Scientist: The target is the maleylpyruvate isomerase N-terminal domain-containing protein from Streptomyces.

Target sequence: MDCGVPRELLDDLTAEFDSLRTLVPSGTNLRLPTPAVGWDVGAGVSHLIGCDLLAEEAVGAPGEFRRARPATDVGPAELLEGHITARKDLPMERLRQEWADAFAAMLRAFTSSRREQRVPWFGRR

Starting minibinder: MAISSAVSVLLIPFVNKLIFLYILGNEKEKFEYYKKKFKEYSKDDDEVDEIIKEIIEEFEEIIKKK

Co-folded model of the target and the binder:
């Protein structure tokens, strides 16, 4: 009996993570611009790291997720900007390693979760 | 703080990766494919659409900033 998040979705996510990594190989200049104005490649990767870590915390440590975000109206965009700022000086090798680590942690959390598990997330505004 | 299912929250890392595949690798057809797939697994289609809408709106605002 498998009550967890469908394995096919997790496998698809892993495949797309791998595909995205081929677009940002070792040696990529992190300062190259992207079509998202104001974001270079490094900011994009850091944003993705932040998304993985937020999802991992919401599923794996929901009480901690709620307590870290008290009644103040801090949204996901502001928190994700913090992940960009925190990693802006990392060299490519370290950034790619942190990206892989965040993805693996997120995948483990969702593999252990139940499909209908109620988890916190940001509301609108 | 909103309450969501684990499947719906999985959309956050998934859709963000698909958006970057789109803007770096022009993979927009994958975006629509996975949107339909997640609706199949989610009991509440409105929740899926809302999460996807919010992420798309964020990226559209960034792209239109100029």
């Amino acid at each position: 009996m498998d009550c967890g998040v469908p394995r096919e979705l997790l496998d698809d996510l892993t495949a797309e993570f791998d595909s995205l990594r081929t677009l940002v190989p070792s040696g990529t200049n992190l300062r190259l611009p992207t079509p998202a104005v104001g974001w270079d490649v490094g900011a994009g990767v850091s944003h993705l790291i932040g998304c993985d870590l937020l999802a991992e915390e919401a599923v794996g440590a929901p009480g901690e997720f709620r307590r870290a975000r008290p009644a103040t109206d801090v949204g996901p965009a502001e928190l994700l900007e913090g992940h960009i700022t925190a990693r802006k000086d990392l060299p490519m090798e370290r950034l790619r390693q942190e990206w892989a680590d965040a993805f693996a942690a997120m995948l483990r959390a969702f593999t252990s979760s139940r499909r209908e598990q109620r988890v916190p997330w940001f509301g609108r505004r | 703080m909103a309450i969501s299912s684990a499947v719906s929250v999985l959309l956050i890392p998934f859709v963000n990766k698909l958006i970057f595949l789109y803007i770096l690798g022009n993979e927009k057809e994958k975006f629509e494919y996975y949107k339909k797939k997640f609706k199949e697994y989610s009991k509440d289609d409105d929740e899926v659409d809302e999460i996807i809408k919010e992420i798309i709106e964020e990226f559209e605002e960034i792209i239109k900033k100029k």

Colleague: Every structure here, and every gain, loss or lack of change in binding, is a computed estimate rather than a measurement.

Scientist: The first design changes F to I at binder position 20, in helix 1, where the ring rests against target L20, W39, G44 and L48. What happens?

Colleague: Predicted binding is about the same, so the starting sequence remains the working design. Isoleucine keeps target L20 and L48 but loses W39 and G44, while binder K17 now reaches target L48. A smaller hydrophobic side chain seems sufficient here.

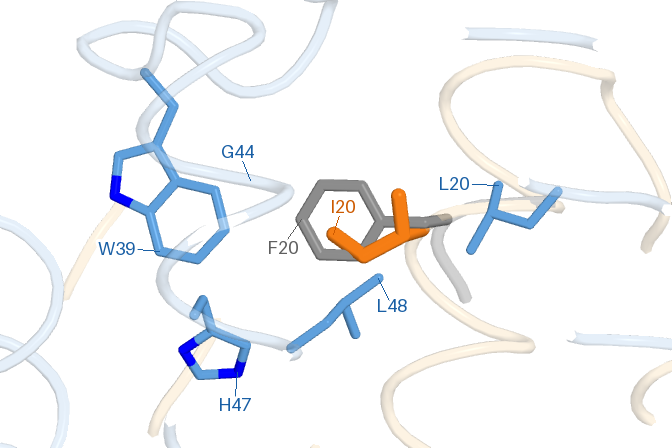
F to I at binder position 20, with the old side chain gray, the new one orange, and target L20, W39, G44, H47 and L48 blue. Only one of the repeated predictions is pictured each time, with dashes for its possible hydrogen bonds; a bond that most other predictions lack is treated as absent in the text.

Scientist: What about I to T at position 23? That helix 1 isoleucine touches target P35.

Colleague: The modelled interaction holds level, and the substitution is not kept. Threonine touches target P35 and adds A36, while binder N16 loses its hydrogen bond to target H47. Threonine's branched shape probably lets it stand in for isoleucine beside this loop.

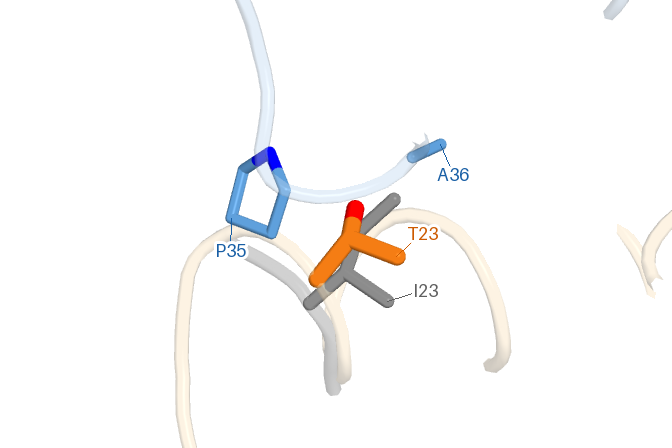
I to T at binder position 23, beside target P35 and A36.

Scientist: Suppose we change F to Y at position 20, the ring lying against target L20, W39, G44 and L48.

Colleague: It is a comparable predicted binder, so phenylalanine stays. Tyrosine has the same neighbours, and its hydroxyl apparently adds nothing useful. The hydrogen bond from binder N16 to target H47 disappears again.

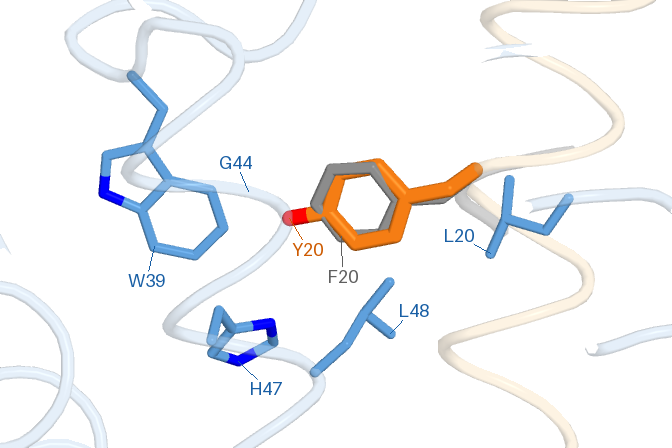
F to Y at binder position 20, among target L20, W39, G44, H47 and L48.

Scientist: One design combines S to I at position 5, L to F at position 10 and F to I at position 20. The loop serine only grazes target R115, Q117, R118 and V119, the leucine meets target L10 and F110, and the phenylalanine covers the patch around target L48.

Colleague: This is a poorer predicted binder and is set aside. It has no reliable placement on the target, so contacts cannot explain the loss. Since the position 20 substitution is neutral alone, suspicion falls on the others or on the combination.

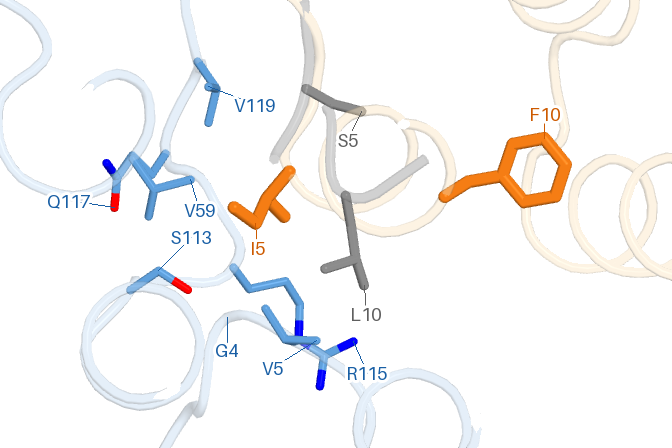
S to I at binder position 5 and L to F at position 10, with target residues including V5, V59, R115 and V119.

Scientist: How about A to E at position 6, L to Y at position 10 and L to N at position 21, all in helix 1? The alanine shares a backbone hydrogen bond with target Q117, position 10 touches target L10 and F110, and position 21 touches target E16, S19 and L20.

Colleague: Together they are predicted to diminish binding, and none is kept. The bound arrangement is uncertain. Each adds polarity, which may be costly against a largely hydrophobic surface, but their effects cannot be separated.

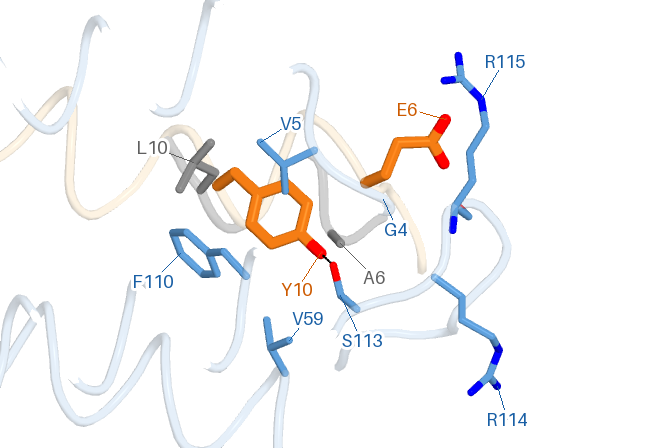
L to Y at binder position 10 and A to E at position 6, near target G4, V5, F110 and R115.

Scientist: And A to Y at position 2? It lies in the binder's short strand, hydrogen bonded backbone to backbone with target W121.

Colleague: Predicted binding hardly moves, so alanine stays. Tyrosine lies against target R118, V119 and P120. Binder M1 takes over the backbone bond to target W121 but loses some packing, and binder I3 pairs with target V119. The strand seems to trade one set of contacts for another of similar worth.

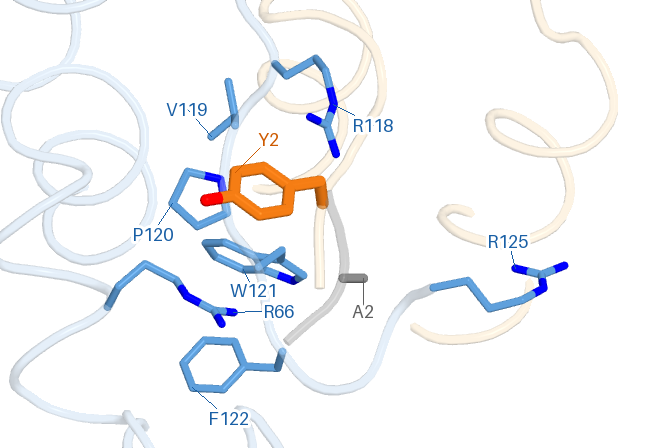
A to Y at binder position 2, alongside target R118, V119, P120 and W121.

Scientist: Take A to L at position 6, V to D at position 7 and F to I at position 14. In that order, the old residues contact the target at the Q117 backbone, at R115, and at D12 and L13.

Colleague: The modelled interaction gets weaker, and the working design stands. No dependable structure of the complex emerges. A charge at position 7 or the missing ring at position 14 could be responsible, as could crowding at position 6.

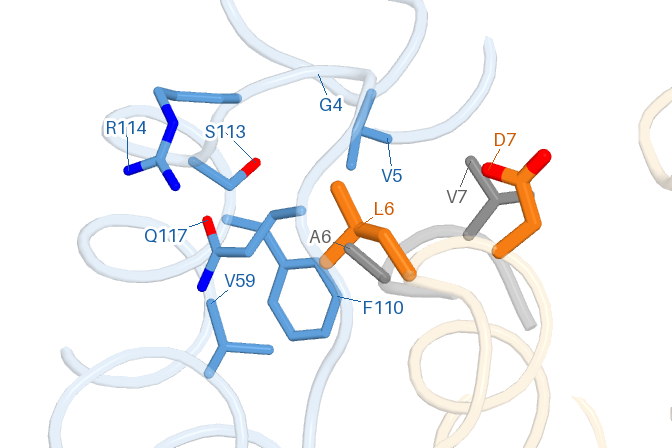
A to L at binder position 6 and V to D at position 7, near target G4, V5, F110 and Q117.

Scientist: What of I to L at position 12, F to I at position 14 and N to R at position 16? Binder I12 touches target C51 and W121, binder F14 meets target D12 and L13, and binder N16 sits on target C51 and hydrogen bonds to H47.

Colleague: That makes a poorer predicted binder, which is dropped. Its position on the target is unresolved. Reshaping the middle of helix 1 may spoil the fit, though no single substitution can be blamed.

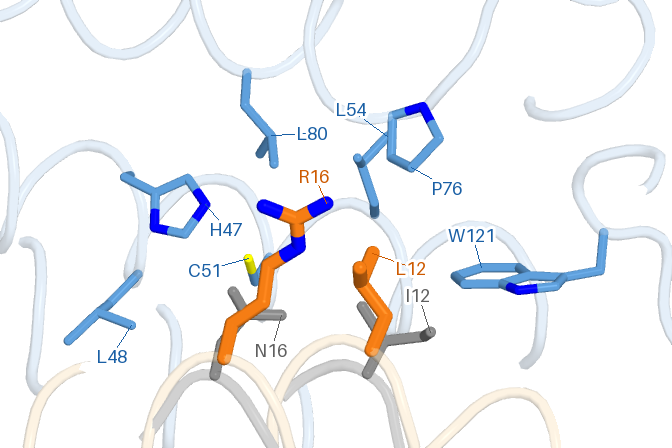
N to R at binder position 16 and I to L at position 12, with target H47, L48, C51 and W121.

Scientist: Now V to F at position 7. Near the start of helix 1, the valine leans on target R115.

Colleague: This is predicted to boost binding greatly, and it becomes the working design. The phenylalanine contacts target L9 instead. Elsewhere, binder V9, F20 and I62 pick up target V59, H47 and A77 respectively, while binder L10 loses target L10. The larger ring probably extends the hydrophobic cluster around target L9, which binder F38 and Y41 already touch.

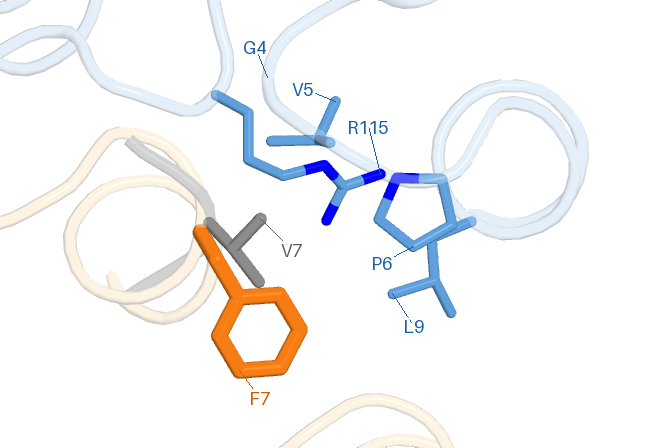
V to F at binder position 7, with target G4, V5, P6, L9 and R115.

Scientist: On that background, consider G to L at position 25, Y to I at position 41 and F to L at position 59. The glycine just brushes target L23. The helix 2 tyrosine touches target P6 and L9 and hydrogen bonds to E8, and the helix 3 phenylalanine meets target A36 and W39.

Colleague: The modelled interaction gets much weaker, so all three are discarded. The new contacts cannot be assigned with confidence. Removing two aromatic rings may strip away support from the flanking helices, and leucine may not fit where glycine does.

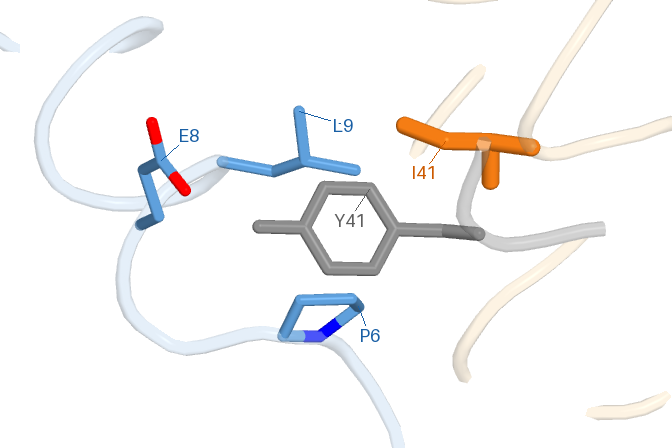
Y to I at binder position 41, overlaid on the earlier design's pose, with target P6, E8 and L9.

Scientist: What does L to F at position 10 do alone? In the working design, that leucine touches target V5, L9 and F110.

Colleague: It leaves predicted binding about level, and leucine stays. The ring keeps those partners and adds target L10 and L13, but binder A6 loses target G4 and F110, and binder V9 loses target V59. The extra bulk seems to gain contacts at its neighbours' expense.

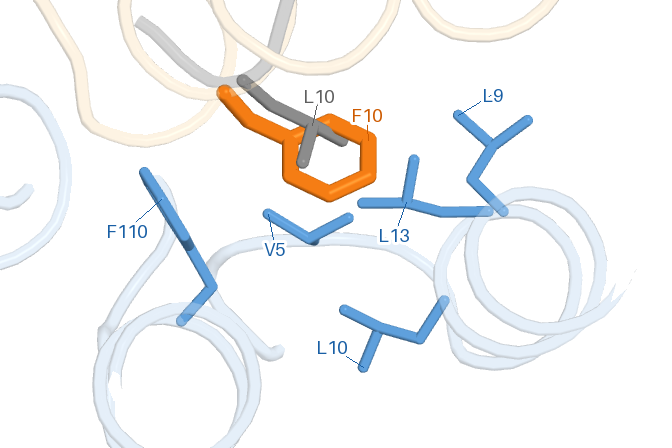
L to F at binder position 10, among target V5, L9, L10, L13 and F110.

Scientist: Another design has A to P at position 6, F to I at position 20 and I to H at position 63. The alanine now touches target G4 and F110, the phenylalanine target L20, W39, G44, H47 and L48, and the helix 3 isoleucine target A36.

Colleague: It is a better predicted binder, and all three substitutions enter the working design. Proline keeps alanine's partners and adds target S113, Q117 and V119. Isoleucine retains target L20, W39 and L48. Histidine touches target A36 and W39 and hydrogen bonds to the V37 backbone. Proline often suits a helix's first turn and may fill space well here, but the gain belongs to the set.

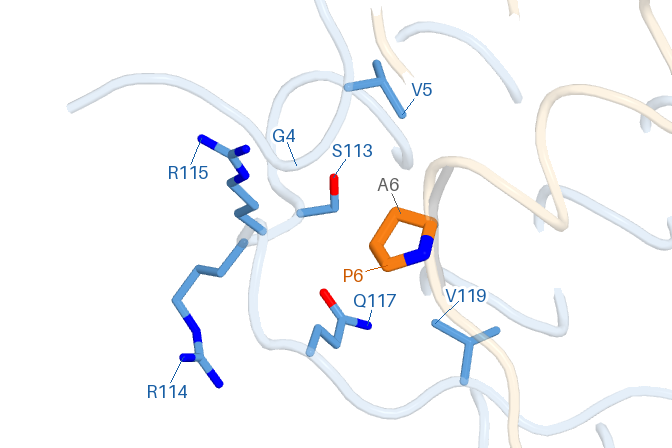
A to P at binder position 6, near target G4, S113, Q117 and V119.

Scientist: What about K to S at position 17? This helix 1 lysine runs along target L13, F17, L20, L48 and F103 and forms a salt bridge with target D52.

Colleague: Predicted binding is essentially unchanged, and lysine is retained. Serine only skims target L13, L20 and L48, and the salt bridge is gone, while binder L10 regains target L10. The contacts do not explain why losing so much costs so little.

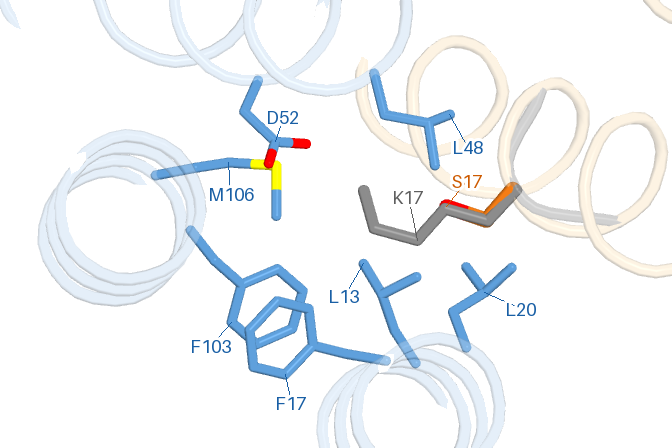
K to S at binder position 17, with target L13, F17, L20, L48, D52 and F103.

Scientist: And I to L at position 20, where the isoleucine meets target L20, W39 and L48?

Colleague: The two are similar predicted binders, so isoleucine stays. Leucine keeps those contacts and adds target G44. This patch appears to accept hydrophobic side chains of several shapes.

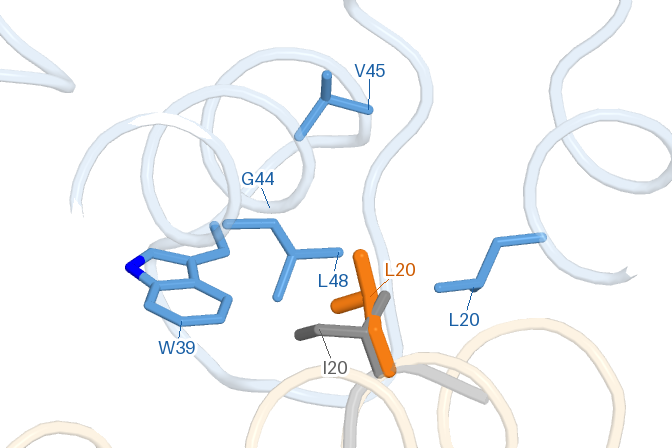
I to L at binder position 20, against target L20, W39, G44, V45 and L48.

Scientist: Suppose we combine I to S at position 12, F to Y at position 59 and H to L at position 63. The isoleucine touches target W121. Both helix 3 residues touch target A36 and W39, and the histidine also bonds to the target V37 backbone.

Colleague: The modelled interaction is about as strong as before, and the working design is unchanged. Serine still reaches target W121, tyrosine keeps W39, and leucine keeps A36 and W39 without the hydrogen bond. Keeping both target tryptophans in contact may be enough.

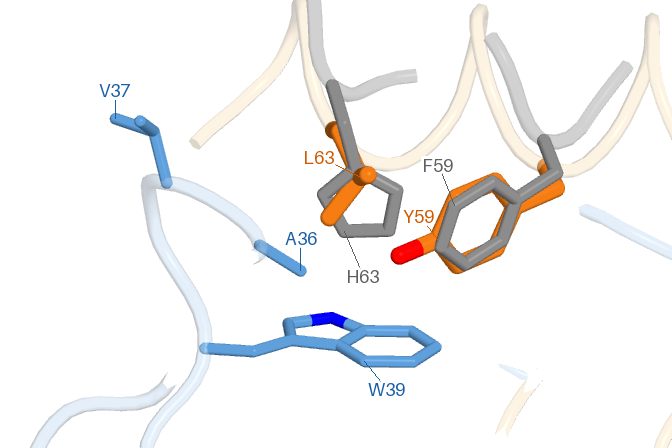
H to L at binder position 63 and F to Y at position 59, beside target A36, V37 and W39.

Scientist: What if the only substitution is H to M at position 63, replacing the ring that touches target A36 and W39 and bonds to V37?

Colleague: No real change in binding is predicted, so histidine remains. Methionine keeps the packing and loses the hydrogen bond, while binder E58 gains one to the target A77 backbone. Histidine's bond therefore looks dispensable, or at least replaceable.

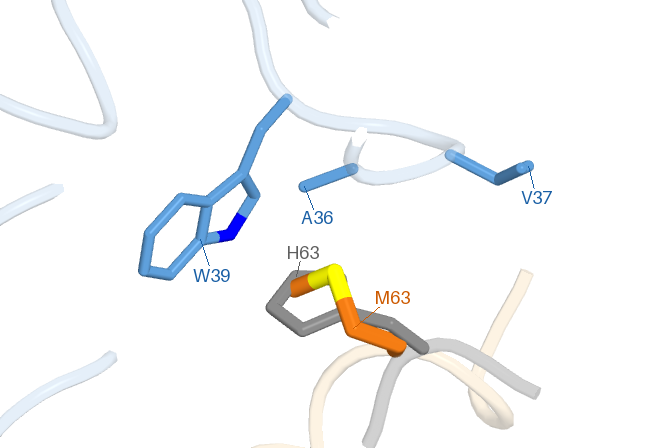
H to M at binder position 63, beside target A36, V37 and W39.

Scientist: How about L to S at position 10, I to S at position 23 and G to S at position 25? The leucine contacts target V5, L9 and F110, the isoleucine target P35, and the glycine scarcely reaches target L23.

Colleague: These are predicted to diminish binding sharply and are not adopted. There is no trustworthy bound structure to inspect. Small polar serines plausibly leave hydrophobic surface uncovered, particularly at position 10, although that substitution is not isolated.

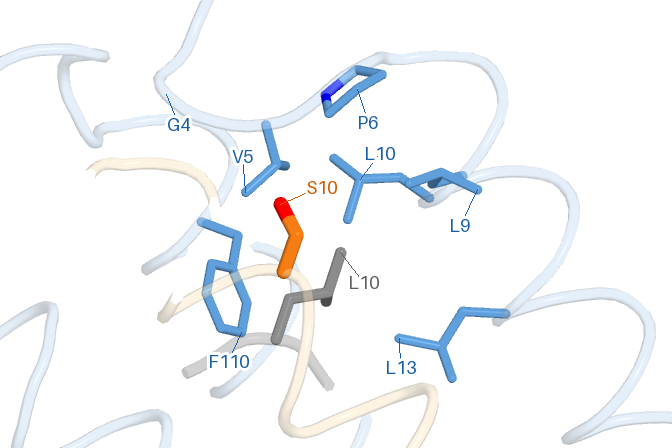
L to S at binder position 10, overlaid on the earlier design's pose, with target V5, L9, L10, L13 and F110.

Scientist: Which design comes out best overall?

Colleague: The one carrying A to P at position 6, V to F at position 7, F to I at position 20 and I to H at position 63. It is a far better predicted binder than the start, with a confidently modelled interface.

Its sequence: MAISSPFSVLLIPFVNKLIILYILGNEKEKFEYYKKKFKEYSKDDDEVDEIIKEIIEEFEEIHKKK

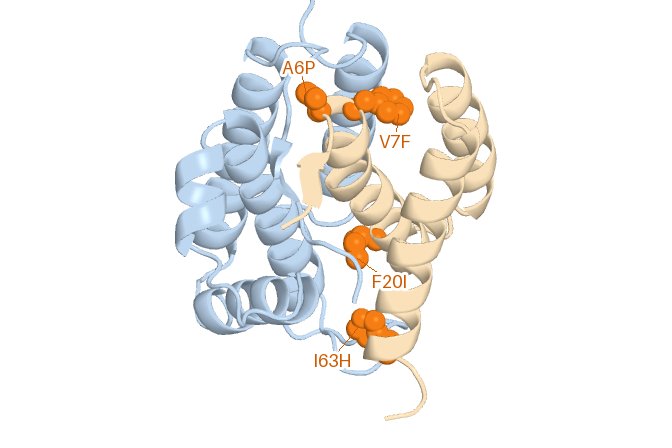
The whole final complex, with the target pale blue, the binder pale orange and the side chains that differ from the start as orange spheres.

Scientist: So what does this target want from a binder?

Colleague: The predictions favor a hydrophobic face on helix 1, especially near its start. The clearest case is phenylalanine at position 7 against target L9. Proline at position 6 may help too, though it never appears as a lone substitution. Position 10 accepts leucine or phenylalanine, and position 20 takes aliphatic or aromatic residues.

Around that helix, the binder's strand pairs with the backbone of target V119 and W121. Binder K30, Y34, K37 and Y41 offer positive charges and hydrogen bonds to acidic target E8, D12 and E16. Positions 59 and 63 cover target W39, with an aromatic ring at 59 and histidine, methionine or leucine at 63.

Extra contacts alone do not ensure a predicted gain, and the salt bridge from binder K17 appears optional. The predictions disfavor combinations that put several polar residues on helix 1's hydrophobic face, and those that replace binder F14 or Y41, although each of these warnings comes from substitutions made together.